# Swapping side chains on a minibinder for a bacterial TUDOR domain protein

Our target was the bacterial hypervirulence associated protein TUDOR domain-containing protein.

Target sequence: MTAHQFDIDAHVHWAWGRGEGHGRIVQRFETRVERIIKGARIVRNGSPANPAYLIEMIDGREVLKLGSELSSD

Starting binder: MSYEELLIEIRKRLIKRGMDEKSIIKIMRDIIIRSSKFSLEKKKDLAEEILESLLKAEKNGLSFDYQEVDFMIEHHMQ

Co-folded model of the target and the binder:
């Protein structure tokens, strides 16, 4: 299994403070990506080896994370 | 650390990682305003978790921005 790589619709989790977030991969970026989330500018510098992913949580929230920050469910 | 000292350290670390001023202001304002009705103990606990997460992200080369802060505030409101 190749580290940091996830398929569209894969279910993932990540550390958030003392807890975890969970969601589903909806988009993959191999370059710099920027999104506005709740009025905040969020930037991730994706690359082929460590892509950025847009993730959708069950409540509809979107989260931007690098593959290196994620684990498969 | 006191609550005020924790807030100062959080701000310093956000500056250190190169975050733009607008984002830093939004983060600090959200921490203060959204926790305004918390007891002092709970305000400190939130600030401690945020600083802990920032330092961990620094050490491990991980991203840290409003997404992490928003999540931690919401978790403390439950």
């Amino acid at each position: 299994m190749t580290a940091h790589q996830f398929d569209i619709d894969a279910h993932v989790h990540w550390a958030w403070g003392r807890g975890e977030g969970h969601g589903r991969i909806v988009q993959r970026f191999e370059t710099r990506v920027e999104r506005i989330i709740k009025g905040a500018r969020i930037v991730r510098n994706g690359s082929p080896a460590n892509p950025a992913y847009l993730i959708e949580m069950i409540d509809g929230r979107e989260v931007l994370k690098l593959g290196s920050e994620l684990s498969s469910d | 650390m006191s609550y005020e000292e924790l807030l100062i350290e959080i701000r310093k670390r956000l500056i250190k990682r190169g975050m733009d001023e607008k984002s830093i202001i939004k983060i600090m304002r959200d921490i203060i305003i959204r926790s305004s009705k918390f007891s002092l103990e709970k305000k400190k606990d939130l600030a401690e978790e945020i600083l802990e997460s920032l330092l961990k992200a620094e050490k491990n080369g991980l991203s840290f921005d409003y997404q992490e802060v928003d999540f931690m505030i919401e978790h403390h409101m439950q």

Every structure and every effect on binding described here was computed rather than measured.

## 1. Leu40Glu + Phe71Leu

The binder swaps Leu40Glu + Phe71Leu were flagged as probably indistinguishable in predicted binding from the running best, our starting design. Position 40 had no stable target contact either way. In helix 4, Phe71 had rested on the target's Trp16, and leucine reached its Met57 and Arg61 too. However, binder Glu68 let go of Trp16, and binder Gln67 of target Ile42, so gains and losses may have cancelled. Neither swap was kept.

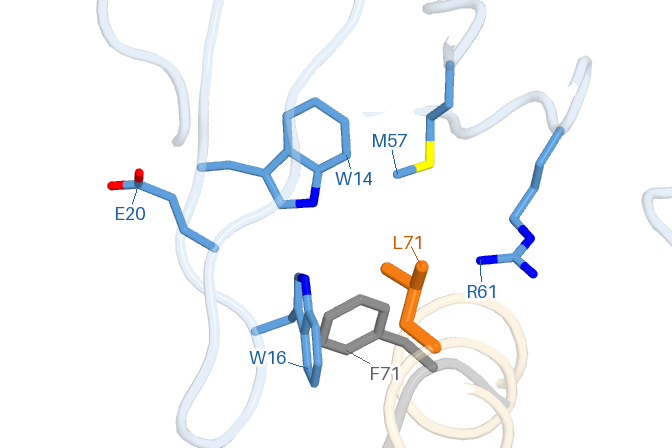
Phe71Leu, with the old side chain gray, the new one orange, and target residues including Trp16, Met57 and Arg61 blue. Here and below, any dashes link polar atoms that lie close in one sampled model; the description keeps to bonds found in a majority of the models.

## 2. Glu49Ser

Here was the call for Glu49Ser: predicted binding was down. From helix 3, the glutamate had lain against the target's Gly17 and Arg18 and hydrogen-bonded to the Arg18 backbone. Serine only grazed Arg18, and binder Glu68 also lost its hydrogen bond to target Trp16. A short, neutral side chain presumably could not hold this positively charged loop, and Glu49 stayed.

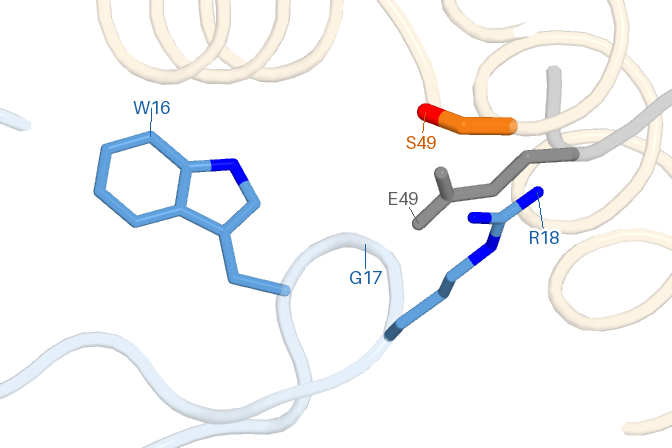
Glu49Ser beside the target's Trp16, Gly17 and Arg18.

## 3. Glu49Asp

Had Glu49Asp gone ahead, the running best would have been about matched in predicted binding. Aspartate gave up the target's Gly17, but kept the hydrogen bond to its Arg18 backbone and added a salt bridge with that arginine. Set beside serine, this suggested that a shorter side chain was acceptable provided it still engaged Arg18. The running best was unchanged.

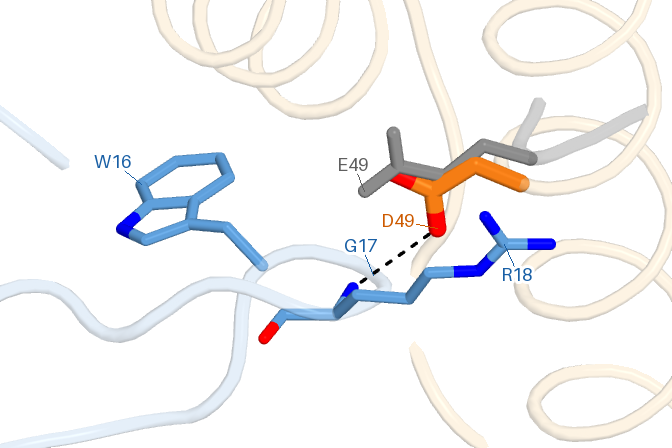
Glu49Asp with target residues Trp16, Gly17 and Arg18.

## 4. Lys26Arg + Phe71Leu

The Lys26Arg + Phe71Leu candidate was predicted to bind worse, and was dropped. In helix 2, Lys26 had hydrogen-bonded to the backbone of target Lys38 while lying against Gly39 and Ala40. Arginine bonded to both the Lys38 and Gly39 backbones but lost that packing. Leu71 made the same contacts as earlier, and binder Glu68 again left target Trp16. Since Leu71 had appeared in a neutral pair, suspicion fell on the arginine, though it was never tested alone.

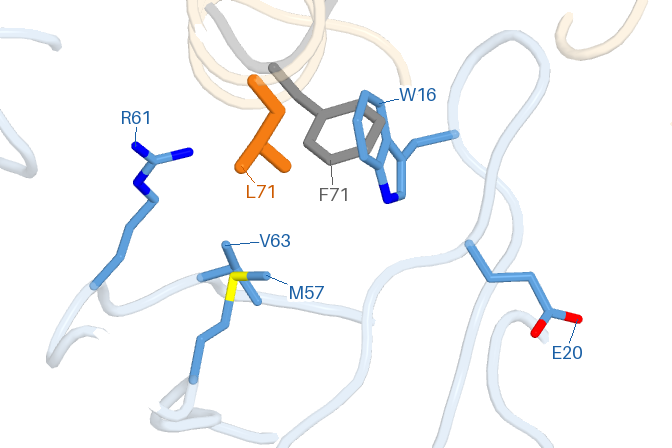
Phe71Leu among the target's Trp16, Met57, Arg61 and Val63.

## 5. Ser23Tyr

The computed effect of Ser23Tyr on binding was neutral. This helix 2 serine had only brushed the target's Arg41, whereas tyrosine settled against both Ala40 and Arg41. Meanwhile, binder Gln67 slipped off target Val63. So the ring covered more of the target locally for no net benefit, and the serine remained.

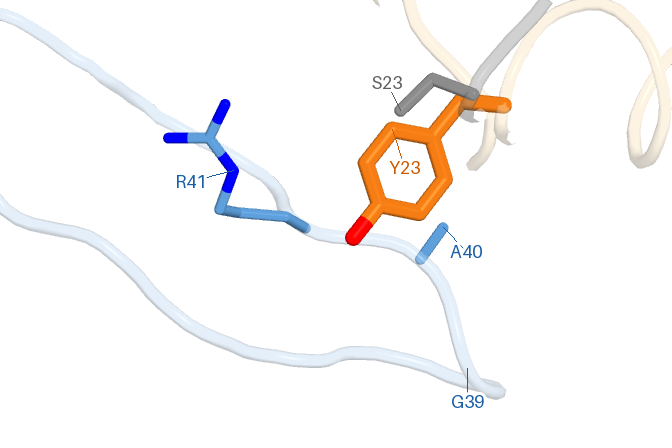
Ser23Tyr near the target's Gly39, Ala40 and Arg41.

## 6. Glu49Pro + Met72Tyr

Glu49Pro + Met72Tyr was flagged in the prediction as probably far looser than the running best, and was set aside. Glu49 had held the target's Gly17 and Arg18, and Met72, in helix 4, had also touched Gly17. The candidate could not be placed reliably on the target, leaving us no new contacts to read. Proline may have disrupted helix 3, or tyrosine may have crowded the target loop.

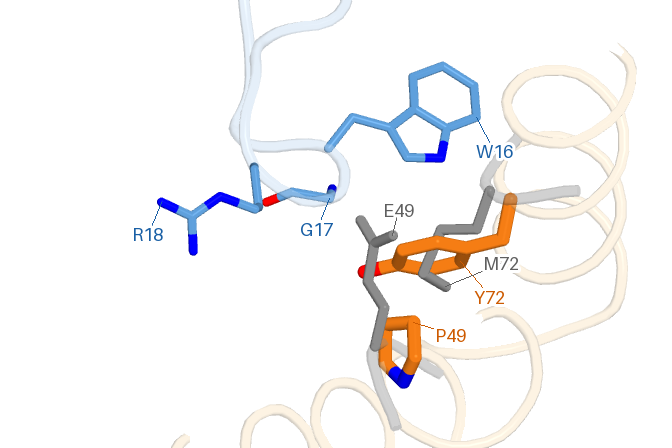
Glu49Pro + Met72Tyr with the target's Trp16, Gly17 and Arg18.

## 7. Ser63Trp + Gln67Trp

For Ser63Trp + Gln67Trp, the call was that predicted binding fell steeply. Ser63, in a binder loop, had hydrogen-bonded to the target's Arg44 and Glu69. Gln67, in helix 4, had nestled against target Ile42 and Val63 and bonded to the Leu64 backbone. With the tryptophans, no trustworthy bound arrangement emerged. Perhaps one or both rings were too bulky for these close polar contacts, and neither was kept.

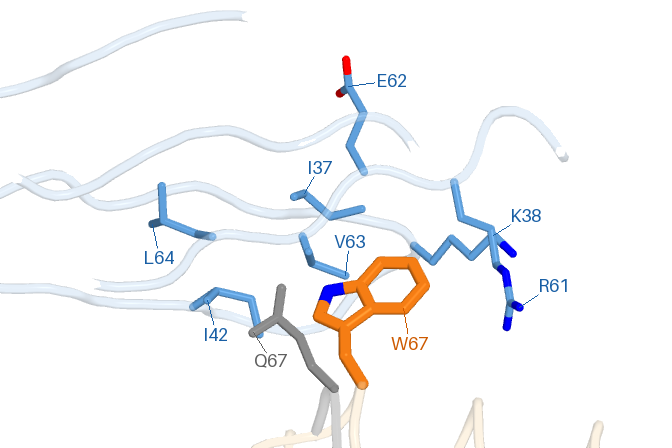
Gln67Trp with target residues including Ile42, Val63 and Leu64.

## 8. Asp65Leu

Had Asp65Leu been adopted, we would have given up a far better predicted binder. This loop aspartate had leaned on the target's Ile42 and formed a salt bridge with its Arg44. With leucine, the binder's placement became uncertain. Leucine offered a similar branched shape without charge or side-chain hydrogen bonds, so this single swap pointed to the polar link with Arg44 as an anchor.

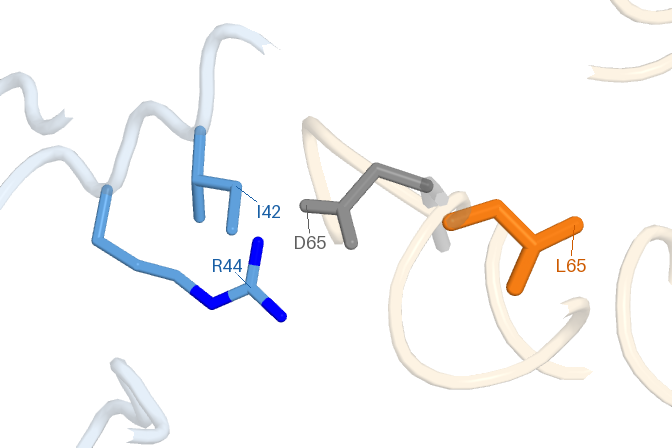
Asp65Leu with the target's Ile42 and Arg44.

## 9. Glu68Asp

The Glu68Asp candidate was expected to bind better, and became the running best. In helix 4, both acids touched and hydrogen-bonded to the target's Trp16 and made a salt bridge with its Lys65. Elsewhere, binder Ser63 merely lost its packing against target Arg44. The contacts therefore did not explain the gain, although a shorter side chain may have had less flexibility to lose on binding.

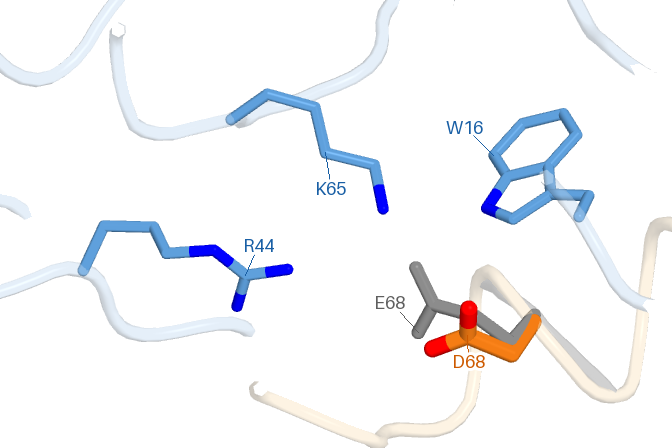
Glu68Asp beside the target's Trp16, Arg44 and Lys65.

## 10. Ser53Leu

The modelled effect of Ser53Leu on binding was strongly detrimental, so the serine stayed. From helix 3, it had just skimmed the target's Gly17, and leucine made only glancing contact with Gly17 and Trp16. Binder Tyr66 also came off target Lys38. Those small changes hardly accounted for so large a drop; possibly there was little room beside the target loop.

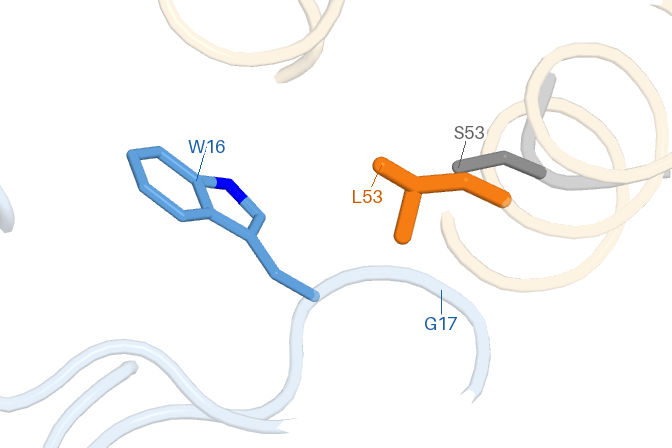
Ser53Leu near target residues Trp16 and Gly17.

## 11. Asp65Gln + Tyr66Phe

The prediction flagged Asp65Gln + Tyr66Phe as probably looser than the running best, and the pair was discarded. Phenylalanine preserved tyrosine's contacts with target Lys38 and Ala40. Glutamine stayed on target Ile42 and bonded to the Leu64 backbone, but replaced the Arg44 salt bridge with a hydrogen bond. Among other shifts, binder Asp68 left target Trp16, and binder Asp70 lost its bridge to target Arg61. The missing charge at position 65 was a plausible cause, consistent with Asp65Leu, but was not isolated here.

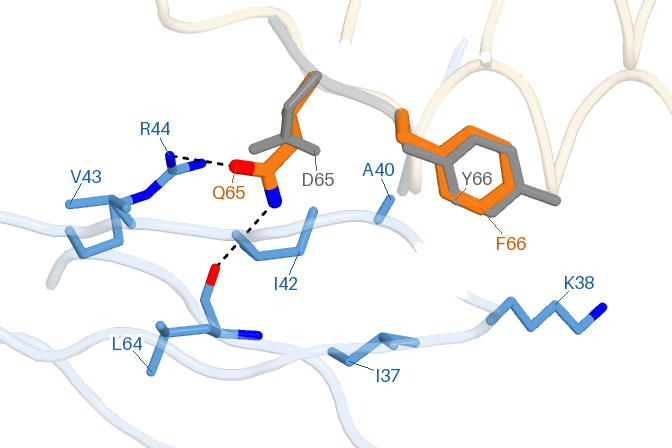
Asp65Gln + Tyr66Phe with target residues including Lys38, Ala40, Ile42, Arg44 and Leu64.

## 12. Ser63Thr

Here was the call for Ser63Thr: predicted binding was up. In the running best, this loop serine only lightly touched the target's Arg44 and Glu69; threonine pressed against and hydrogen-bonded to both. Its extra methyl group may have steadied the hydroxyl. Binder Phe71 also gained target Met57, Arg61 and Val63, although binder Asp68 lost target Trp16. Thr63 joined Asp68 in the running best.

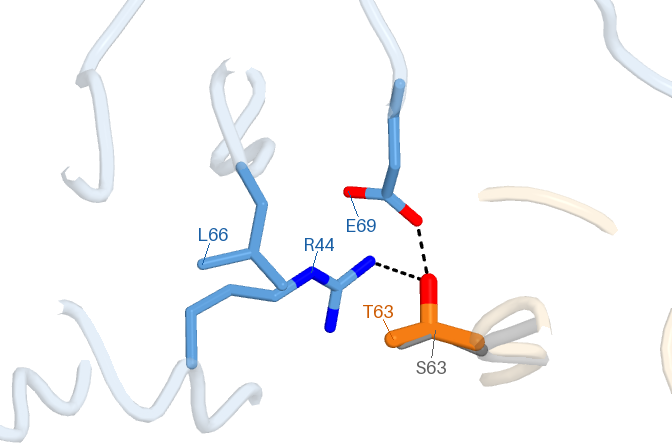
Ser63Thr beside the target's Arg44, Leu66 and Glu69.

## 13. Phe71His

If Phe71His had gone ahead, it would have roughly equalled the running best in computed binding. Phenylalanine had spanned the target's Trp16, Met57, Arg61 and Val63, while the smaller, more polar histidine retained only Trp16. Binder Met72 and His75 also left that tryptophan, and binder Thr63 gained a backbone hydrogen bond to target Glu69. Apparently the broader packing was dispensable, but with no gain, Phe71 stayed.

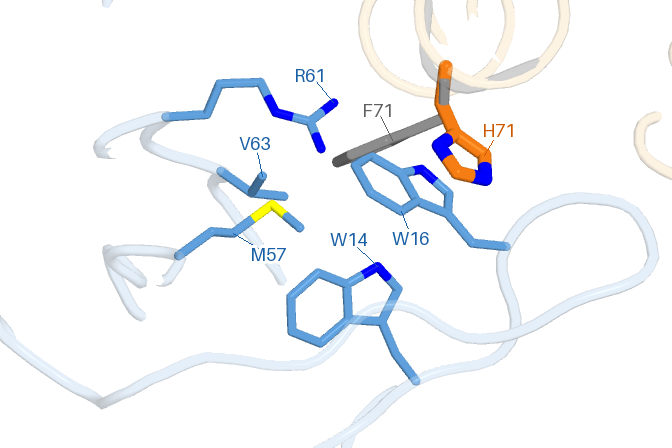
Phe71His among the target's Trp14, Trp16, Met57, Arg61 and Val63.

## 14. Glu48Trp + Ser53Gln

The Glu48Trp + Ser53Gln candidate was predicted to bind far worse, and neither helix 3 swap survived. Position 48 scarcely reached target Arg18 before or after. Gln53 turned a faint contact with target Gly17 into a hydrogen bond to its backbone. Binder Asp68 regained target Trp16, but binder Met72 lost it, and Phe71 left target Arg61 and Val63. As with leucine, extra bulk at position 53 may have shifted the fit, though the new tryptophan could have contributed.

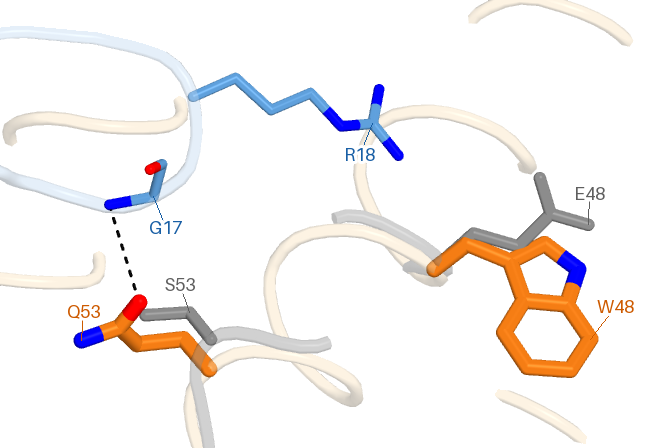
Glu48Trp + Ser53Gln near the target's Gly17 and Arg18.

## 15. Glu41Lys + Leu54Ala

The predicted effect of Glu41Lys + Leu54Ala on binding was favorable, and both entered the running best. Neither helix 3 position made lasting contact with the target, before or after. Elsewhere, binder Glu74 gained a salt bridge to target Arg61, while binder Asp45 lost one to target Arg18. Binder Thr63 traded its hydrogen bond to target Arg44 for a backbone bond to Glu69. The benefit was presumably indirect, through charge or helix packing, and could not be assigned to either swap.

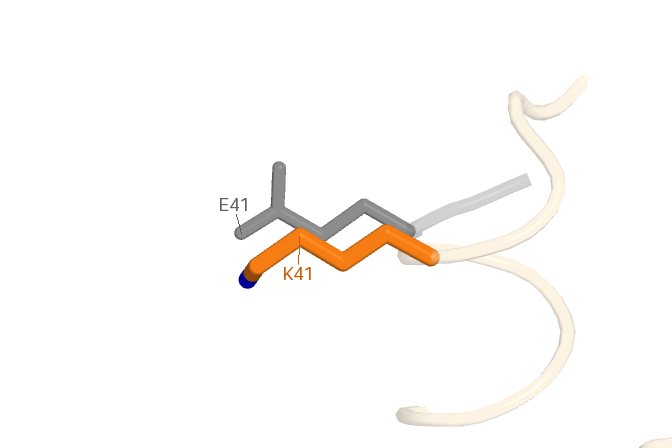
Glu41Lys, with no target residue close enough to be drawn.

## 16. Glu52Gln + His75Phe

Glu52Gln + His75Phe was flagged as probably far looser than the running best in modelled binding, and was rejected. In helix 3, Glu52 had formed a salt bridge with target Arg18; in helix 4, His75 had rested on target Trp16. Neither replacement held on to the target. Binder Phe71 also lost target Met57, Arg61 and Val63 while gaining Gly19, and binder Asp68 returned to Trp16. The lost charge pair, the lost ring contact, or both could have been responsible.

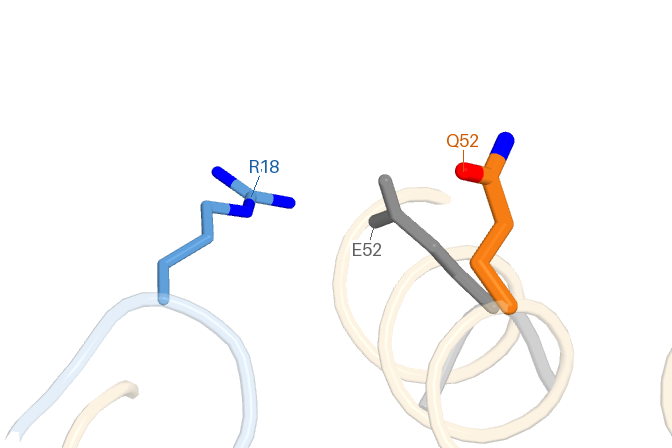
Glu52Gln beside the target's Arg18.

## What this target wanted from a binder

The overall best carried Glu41Lys + Leu54Ala + Ser63Thr + Glu68Asp. It was predicted to bind far better than the starting design, with a confidently modelled interface.

Final binder: MSYEELLIEIRKRLIKRGMDEKSIIKIMRDIIIRSSKFSLKKKKDLAEEILESALKAEKNGLTFDYQDVDFMIEHHMQ

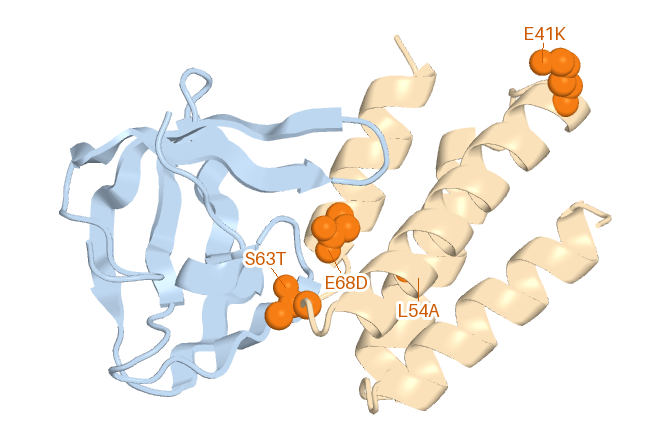
The whole final complex, with the target pale blue, the binder pale orange and side chains that differ from the start as orange spheres.

So what did the predictions favor? First, acidic side chains facing the target's positive charges. The clearest case was binder Asp65 against target Arg44. In the final design, binder Glu49 and Glu52 also met target Arg18, binder Asp70 and Glu74 met target Lys38, and Glu74 reached target Arg61. Either acid served at binder position 49, while aspartate was preferred at 68.

Second, they favored a close polar fit, with binder Thr63 against target Arg44 and Glu69, and binder Gln67 bonded to the target's Leu64 backbone. Binder Phe71, Met72 and His75 gathered around target Trp16, and position 71 tolerated histidine or, in one pairing, leucine.

Finally, they argued against removing the acid at binder position 49 or 65, or enlarging Ser53. Proline at 49, tryptophans at 63 and 67, arginine at 26 and a neutral residue at 52 also looked risky, though each was tested only alongside another swap.